# Antibody variants against a Rieske domain-containing protein

The starting design is an antibody Fv that sits across loops and strands of its target, a Rieske domain-containing protein. All structures and binding changes here come from a computational model, and none is measured.

Target: MAQWVRLCGVGEAPAVGKVMESEAGGVEICLANVNGELSAIDNVCPHRQGPMGQGWLEGEAVVCPWHSWTFSLKTGLSEYPVHERVDVFAVRVEGEDVMVNLEPEPRGAGLNLSGGDGTRG

Starting design: VH: QVELVQSGAEVKKPGESLKISCKGSGYDLTYYLIGWVRQAPGKGLEWMGIIPLYNGKARYSPSFQGQVTISADKSISTAYLQWSSLKASDTAMYYCATMDFDDDDVDYWGQGTLVTVSS VL: DIALTQPASVSGSPGQSITISCTGTSSDSVSFALVSWYQQHPGKAPKLMIYDVNKRPSGVSNRFSGSKSGNTASLTISGLQAEDEADYYCSSPSVESKGEVFGGGTKLTVL

Predicted structure:
């Protein structure tokens, strides 16, 4: 079920080209800004629980700062190592608030399904 | 059997360049992270940096950023450590190692490459 | 970021249990939770003995065990044997190092 909650204020979101750690509803989230578009993935690297939001962006992927495991912001799939993944969370701005859906996107879809507008209640 | 085989010992003078290698033997290490670790004579282990062979993008600890070049050739499962101008203080044993532990894996270390820099 | 402090040396007699400590200088318990331990005999490469605080890789004797309390991790070697005489290093992940930080090492002498 969709669980839209407030993550932060728009003024608290990361600057273009940056990532940050965040949390909502007990879920640790890495919030990223790629060319003005916000994306959210699990903050906990599946390797050894490295803090993804303390990492950096390379293109549209986040690099974990501990051992350089790298994950797509759109799909959650690893560029390195292959066949690893993290959850992706839908993000949207509502007024002054950055909202996140705590129900993860379907894994392996390769899409950030913001097209969930009006398809789920 | 997995082995990391490093190039042989080197004796150099200050100012000379050097490139040492770490080659995976027994299977393709394209999906492995290779770390480099320095150990000066009689001293402890020092982390230098890491390179994923898959994408060749090295990451360096601050103490070694700009001091060495870490690179890879994934087609031959090989990582490299390179100096453009050696100093006497670069005298050390240099190890490569895999950095991708999971619950049942054994880590793999190369045998070490001794680099001696003296005038 | 994290600095790891180990005693310079410890000693024990065959058959005894000994403990080597590794103390982090940061209160960030998340990073320190992934302490690993390496054994290094003279002239040899290090060998992973413990990872994730208390897990043993395949082929490592159950005489080696790890634990953590607060900012201090411990490697315990039970039934000490002559071949355990070596240098021991702890390590922990570090954001600043973009990899690992090692402790200064502990020389274990078996008397």
């Amino acid at each position: 079920m969709a669980q839209w909650v407030r993550l932060c204020g728009v003024g608290e979101a990361p600057a273009v080209g940056k990532v940050m750690e965040s949390e909502a509803g007990g879920v640790e989230i890495c919030l990223a800004n790629v060319n003005g578009e916000l994306s959210a993935i699990d903050n906990v690297c599946p390797h050894r629980q490295g803090p993804m939001g303390q990492g950096w962006l390379e293109g549209e992927a986040v690099v974990c700062p501990w051992h350089s495991w790298t994950f797509s912001l759109k799909t959650g799939l690893s560029e390195y190592p292959v066949h690893e993944r993290v959850d992706v969370f839908a993000v949207r701005v509502e007024g002054e608030d950055v909202m996140v859906n705590l129900e993860p996107e379907p894994r392996g879809a390769g899409l950030n399904l913001s097209g969930g507008d009006g398809t789920r209640g | 059997q997995v082995e990391l085989v490093q190039s042989g010992a080197e004796v150099k003078k200050p100012g000379e360049s050097l490139k040492i290698s770490c080659k995976g033997s027994g299977y393709d290490l394209t999906y492995y992270l290779i770390g480099w670790v320095r150990q000066a004579p009689g001293k402890g282990l020092e982390w230098m940096g890491i390179i994923p062979l898959y994408n060749g993008k090295a990451r360096y600890s601050p103490s070694f950023q700009g001091q060495v070049t870490i690179s890879a050739d994934k087609s031959i499962s090989t990582a490299y450590l390179q100096w453009s101008s050696l100093k006497a203080s670069d005298t050390a044993m240099y190890y490569c190692a895999t950095m991708d532990f999971d619950d049942d894996d054994v880590d793999y270390w190369g045998q070490g490459t001794l680099v001696t820099v003296s005038s | 970021d994290i600095a790891l402090t180990q005693p310079a040396s410890v000693s024990g007699s065959p058959g005894q249990s000994i403990t080597i400590s590794c103390t982090g200088t940061s209160s960030d318990s998340v990073s320190f939770a992934l302490v690993s331990w390496y054994q290094q005999h003279p002239g040899k490469a290090p060998k992973l003995m413990i990872y994730d605080v208390n897990k043993r890789p395949s082929g490592v004797s159950n005489r080696f065990s790890g634990s953590k309390s607060g900012n201090t991790a411990s490697l315990t070697i039970s039934g000490l044997q002559a071949e355990d005489e070596a240098d021991y290093y702890c390590s922990s992940p570090s954001v600043e190092s973009k990899g690992e930080v090692f402790g200064g090492g502990t020389k274990l002498t078996v008397l």

Binder residues carry H: or L: for the heavy or light chain, and target residues have no prefix. Numbering is sequential along each chain.

CDR-H1 and CDR-H2 gather around Y80, while H:K57 and H:R59 form salt bridges with E58. R48 pairs with L:D52 and lies against H:F101 and L:L34. CDR-L3 runs along P65, W66 and H67, where L:G99 and W66 share a backbone hydrogen bond. Each variant is built on, and compared with, the best design so far, called the template.

## The light chain at R48 and W66

The L:D52R variant is predicted to bind far more weakly than the template. The CDR-L2 aspartate forms a salt bridge with R48, whereas the arginine variant finds no reliable pose. Repulsion between the arginines is a likely cause.

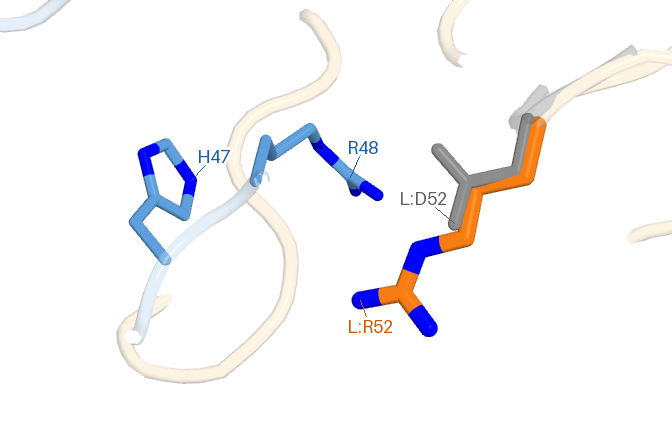
L:D52R near H47 and R48, overlaid on the template's pose, with the old side chain gray, the new one orange and target residues blue. Throughout, dashed lines are the polar contacts of just the one model drawn; the text counts only contacts that most of the models share.

If L:V30K is tested, it should come out ahead of the template. The CDR-L1 valine rests against W66. Lysine keeps that contact and adds salt bridges to E21 and E28, so it probably suits the site by combining a hydrocarbon stem with a charged tip. The edit is carried forward.

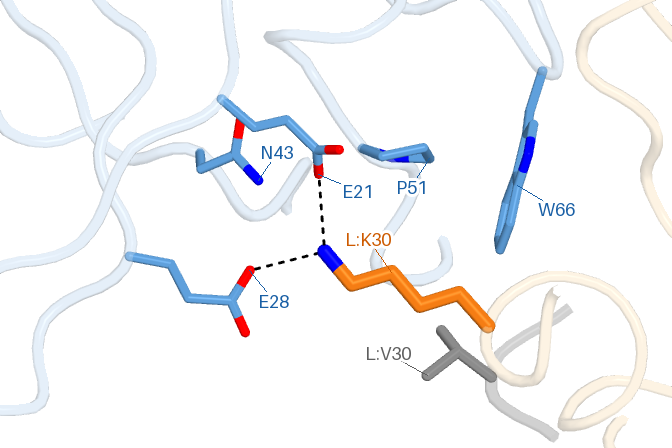
L:V30K with E21, E28, N43, P51 and W66.

## The Y80 loop, H67 and R48

For the H:Y31N, H:Y54H and H:F101H variant, predicted affinity holds about steady. H:N31 trades a backbone hydrogen bond to Y80 for contact with P81 and a bond to the V82 backbone. H:H54 keeps Y80 but loses E79, and H:H101 leaves R48 and H67 for W69. With H:L33 now against H67 and H:P52 against Y80, gains and losses may cancel. The template stays.

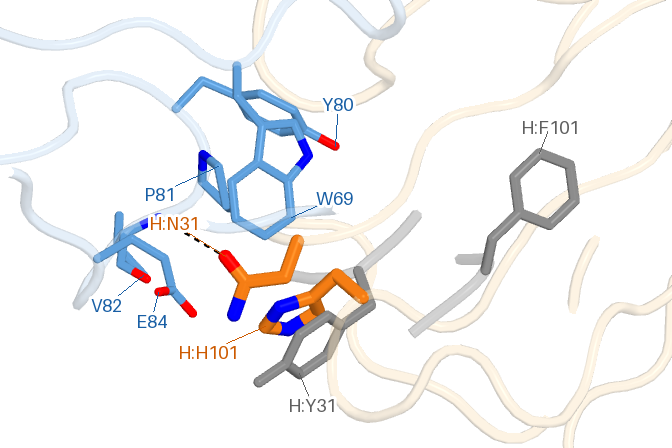
H:F101H and H:Y31N with W69, Y80, P81 and V82, the old binder overlaid on the new pose.

The H:Y31H and L:Y51L mutant should bind the target more avidly than the template. Histidine keeps the backbone bond to Y80 and also leans against that residue. Framework position L:51 only grazes R48 before and after, but L:E100 gains a salt bridge to it. Either edit could be responsible, and both enter the template.

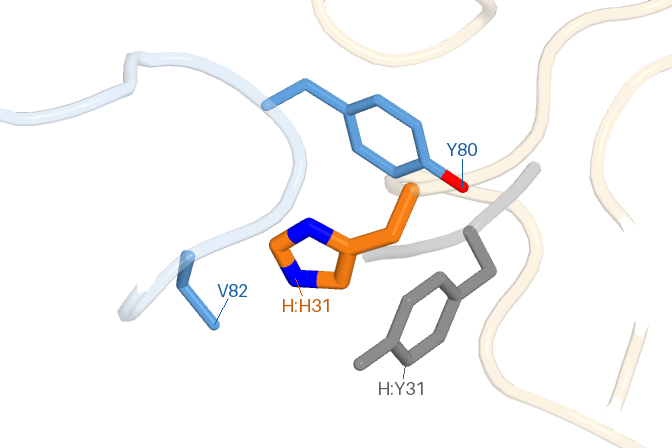
H:Y31H beside Y80 and V82.

With the template as the baseline, H:P52Y lowers predicted affinity. The CDR-H2 proline just brushes S68, while tyrosine reaches Y80 and P81. However, H:Y54 loses E79 and H:D100 loses a hydrogen bond to Y80, suggesting that the large ring displaces its neighbours.

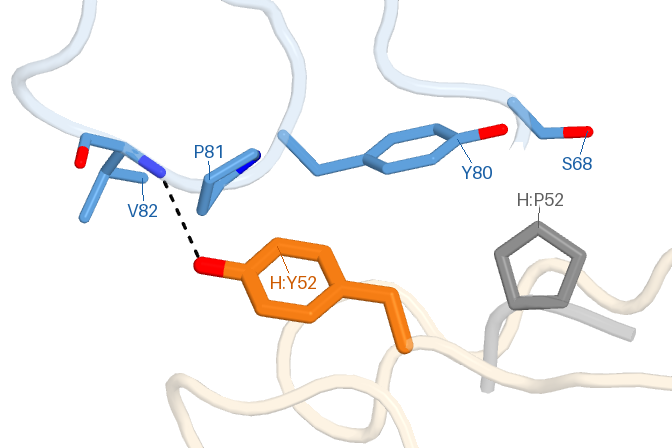
H:P52Y with S68, Y80, P81 and V82.

Set against the template, the L:D52T variant is expected to bind more weakly. Aspartate lies against R48 and pairs with its charge, whereas neutral threonine hardly reaches it. Together with the arginine result, this points to a need for negative charge here.

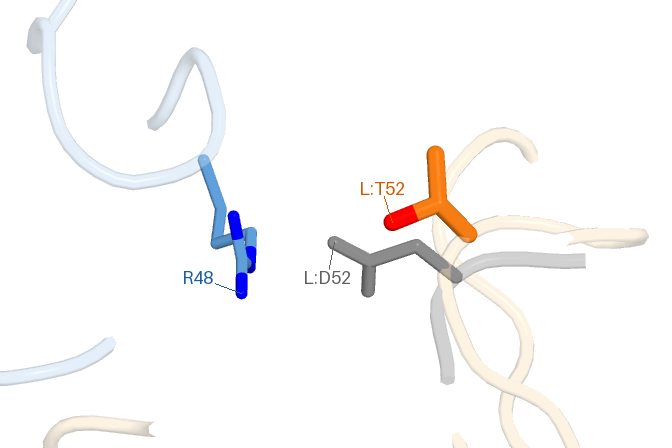
L:D52T beside R48.

If H:H31Y, H:L33Q and H:I50G are tested together, they should come out ahead of the template. The restored tyrosine keeps the backbone bond to Y80 and lies against P81 and E84. H:Q33 replaces leucine's packing against H67 and Y80 with a hydrogen bond to the H67 backbone, while H:G50 gives up isoleucine's contact with H67.

Nearby, H:P52 meets Y80, H:Y54 moves from E79 to V82, and H:D100 gains a hydrogen bond to H47. Glycine may leave room for the glutamine, though no edit can be credited alone. All three are carried forward.

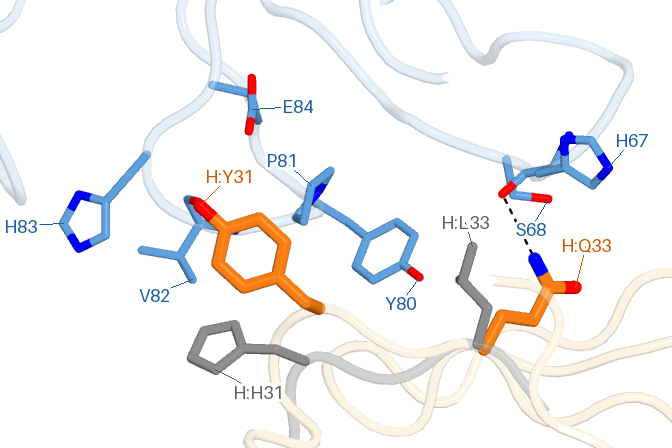
H:H31Y and H:L33Q with H67, Y80, P81 and E84, the old binder overlaid on the new pose.

## CDR-L3 and its neighbours

For the L:D52E and L:V95K variant, computed affinity declines sharply. Glutamate still pairs with R48, but lysine abandons valine's seat on Q54 and P65 for G55. H:D105 gains a salt bridge to R48, yet that arginine loses L:L34 and now lies near the positive L:K55. The hydrogen bonds from H:Q33 to H67 and H:D100 to H47 also disappear. Keeping the charge at L:52 does not protect this pair of edits.

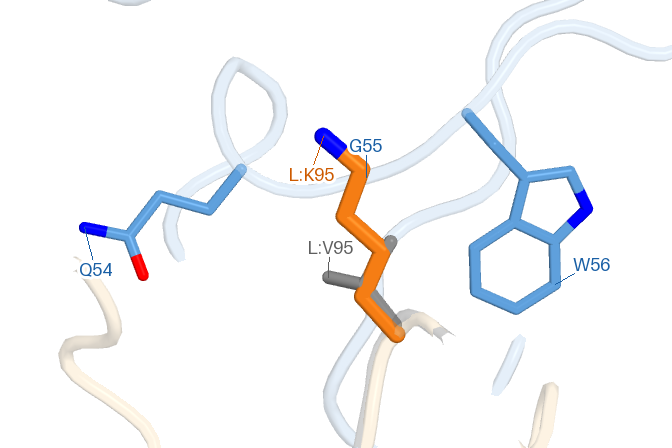
L:V95K with Q54, G55 and W56, the old binder overlaid on the new pose.

The L:D28R and L:L34R mutant should bind far less avidly than the template. L:D28 only skims Q54, whereas L:L34 nestles against R48 and W66. The variant has no dependable pose from which to read new contacts. A long cation beside R48 is a plausible problem, but the edits are not separated.

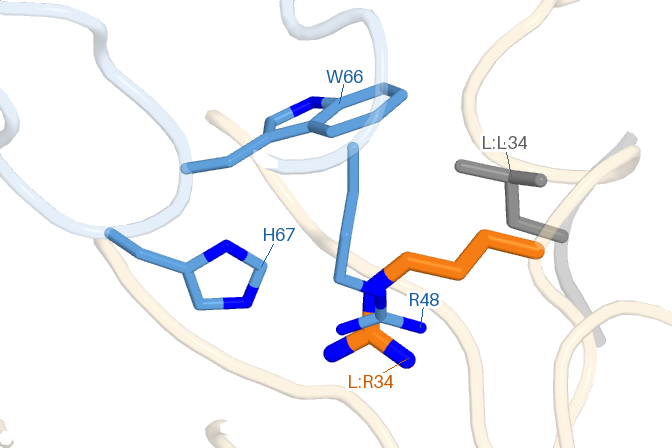
L:L34R with R48, W66 and H67, overlaid on the template's pose.

Relative to the template, combining H:F101I, L:S36R and L:G99A greatly lowers modelled affinity. None of the new residues holds a stable target contact. Phenylalanine's packing against R48, serine's faint touch on it and glycine's backbone bond to W66 are all gone. L:E100 also loses R48 and L:P93 loses H67. H:R59 shifts from W56 to S68 and T70, and H:D100 meets H67, apparently without compensating.

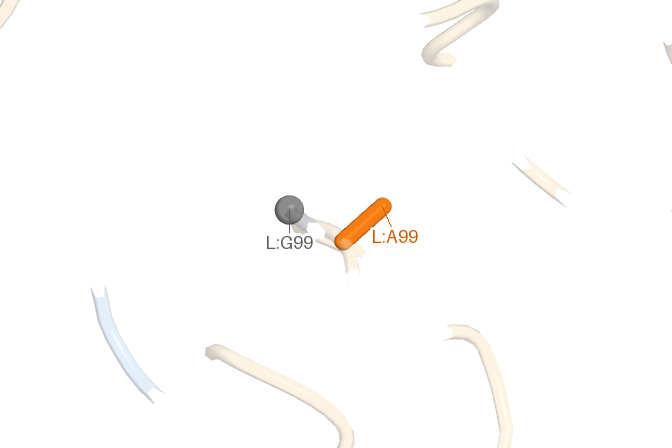
L:G99A, the old binder overlaid on the new pose, with no target residue near enough to draw.

Compared with the template, the L:V95F variant is predicted to bind much more weakly. Valine fits against Q54 and P65, but with phenylalanine the complex cannot be placed with confidence. Both are hydrophobic, so size or shape is the likely difficulty.

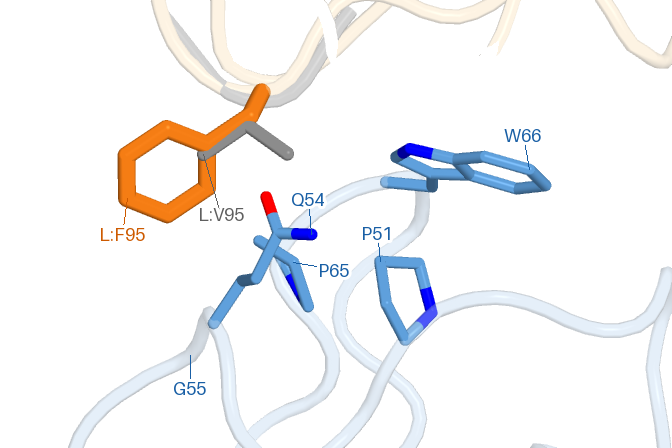
L:V95F with P51, Q54, G55, P65 and W66, overlaid on the template's pose.

If L:L51E and L:E100D are tested together, they should fall behind the template. Position L:51 loses its marginal touch on R48. L:E100 reaches both R48 and H67, whereas aspartate, one methylene shorter, holds neither. The contacts of H:F101 with R48, L:P93 with H67 and L:G99 with W66 also go. Reach may matter alongside charge, although L:L51E could contribute.

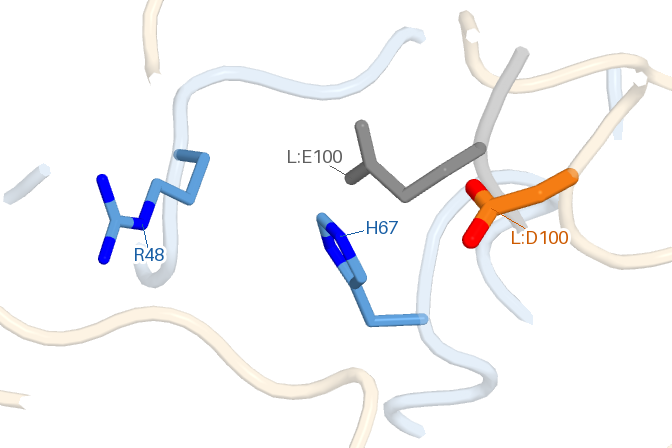
L:E100D with R48 and H67.

For the L:G99N variant, predicted affinity drops steeply. Glycine bonds backbone to backbone with W66, and the asparagine variant yields no trustworthy pose. This close approach may leave no space for a side chain, or may need a loop shape that glycine adopts most easily.

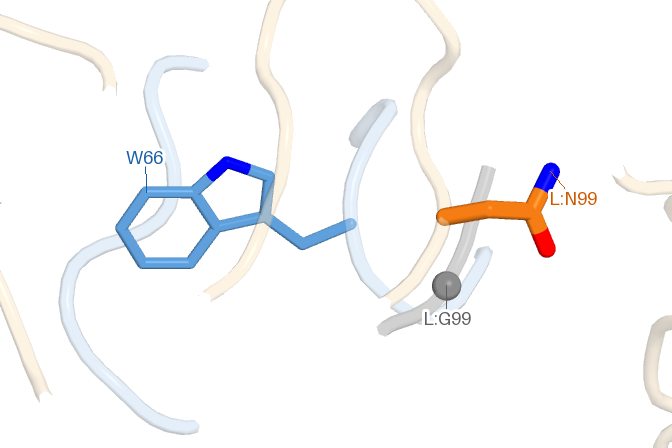
L:G99N beside W66, overlaid on the template's pose.

## Around W56 and E58

The H:R59K and L:K98N mutant should bind less avidly than the template. H:K59 stays against W56 but exchanges arginine's salt bridge with E58 for hydrogen bonds to the P65 and W66 backbones. L:N98 loses lysine's contact with W56 and only brushes P65 and W66. The L:G99 backbone bond also breaks, so the new bonds seem not to repay the losses.

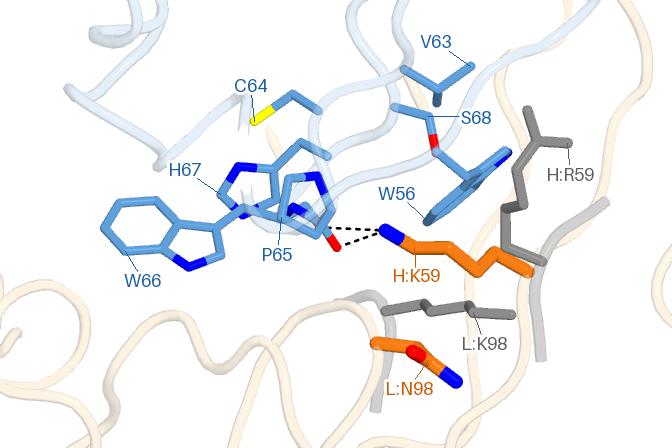
H:R59K and L:K98N with W56 and the stretch from V63 to S68.

Taking the template as the baseline, H:P52L with L:K98F strongly lowers expected affinity. Leucine keeps Y80 and adds S68, and phenylalanine retains the contact with W56, so the edited residues' own contacts do not explain the drop. The cost may be indirect, since H:Y54 loses V82 and L:G99 loses its bond to W66.

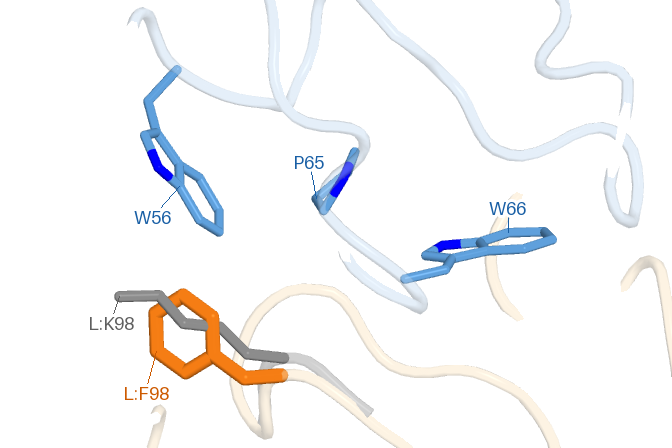
L:K98F with W56, P65 and W66.

The H:N55P, H:R59E and L:S94T variant is computed to bind far more weakly than the template. H:E59 still lies against W56, but puts a negative charge near E58 where arginine makes a salt bridge. Proline firms up a faint contact with Y80, L:94 remains at the fringe of P65 and W66, and H:Y31 slides from P81 to V82. Charge repulsion is the clearest candidate, though it is not isolated.

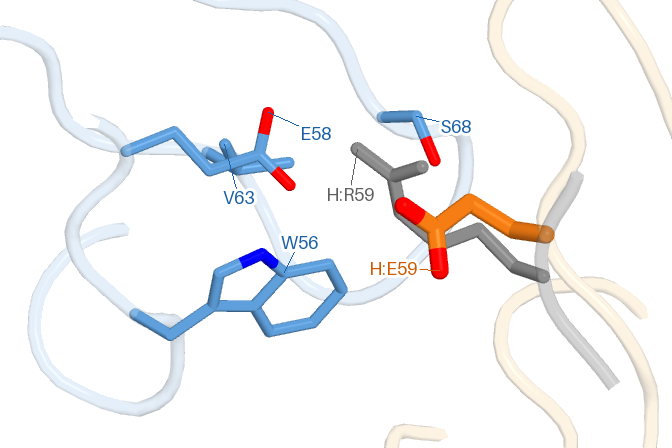
H:R59E with W56, E58, V63 and S68.

## The whole interface

The best design carries H:L33Q, H:I50G, L:V30K and L:Y51L, with H:31 back at its starting tyrosine. It is predicted to bind far better than the start, and its interface is modelled with confidence.

Final design: VH: QVELVQSGAEVKKPGESLKISCKGSGYDLTYYQIGWVRQAPGKGLEWMGGIPLYNGKARYSPSFQGQVTISADKSISTAYLQWSSLKASDTAMYYCATMDFDDDDVDYWGQGTLVTVSS VL: DIALTQPASVSGSPGQSITISCTGTSSDSKSFALVSWYQQHPGKAPKLMILDVNKRPSGVSNRFSGSKSGNTASLTISGLQAEDEADYYCSSPSVESKGEVFGGGTKLTVL

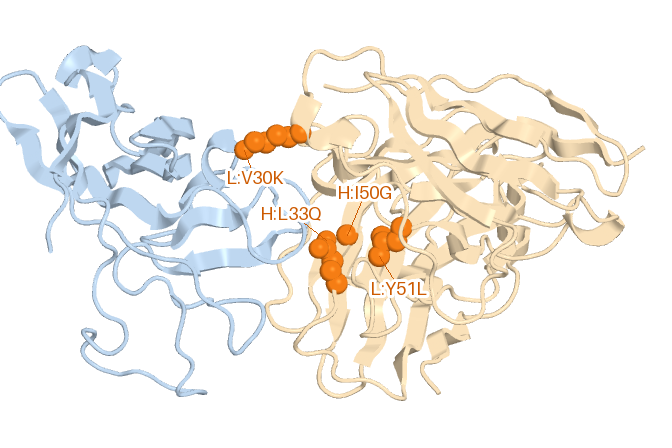
The final complex, with the target pale blue, the binder pale orange and side chains that differ from the start as orange spheres.

The predictions favor matching charge patch by patch: L:D52 and L:E100 at R48, L:K30 at E21 and E28, and H:K57 and H:R59 at E58. Between these patches they favor a close fit, with leucine at L:34, a compact valine at L:95, lysine at L:98 against W56, and glycine at L:99 for the bond to W66. On the heavy chain, they favor H:Q33 and H:G50 near H67 as a set with H:Y31, and a small H:P52 beside H:Y54 on the Y80 loop.

They argue against removing or reversing the charge at L:52, and against larger residues at H:52, L:95 and L:99. Less directly, the combined variants warn against a cation at L:34, an acid at H:59 and a shorter acid at L:100. A new contact appears to be of little use when it comes at the expense of the backbone bond to W66.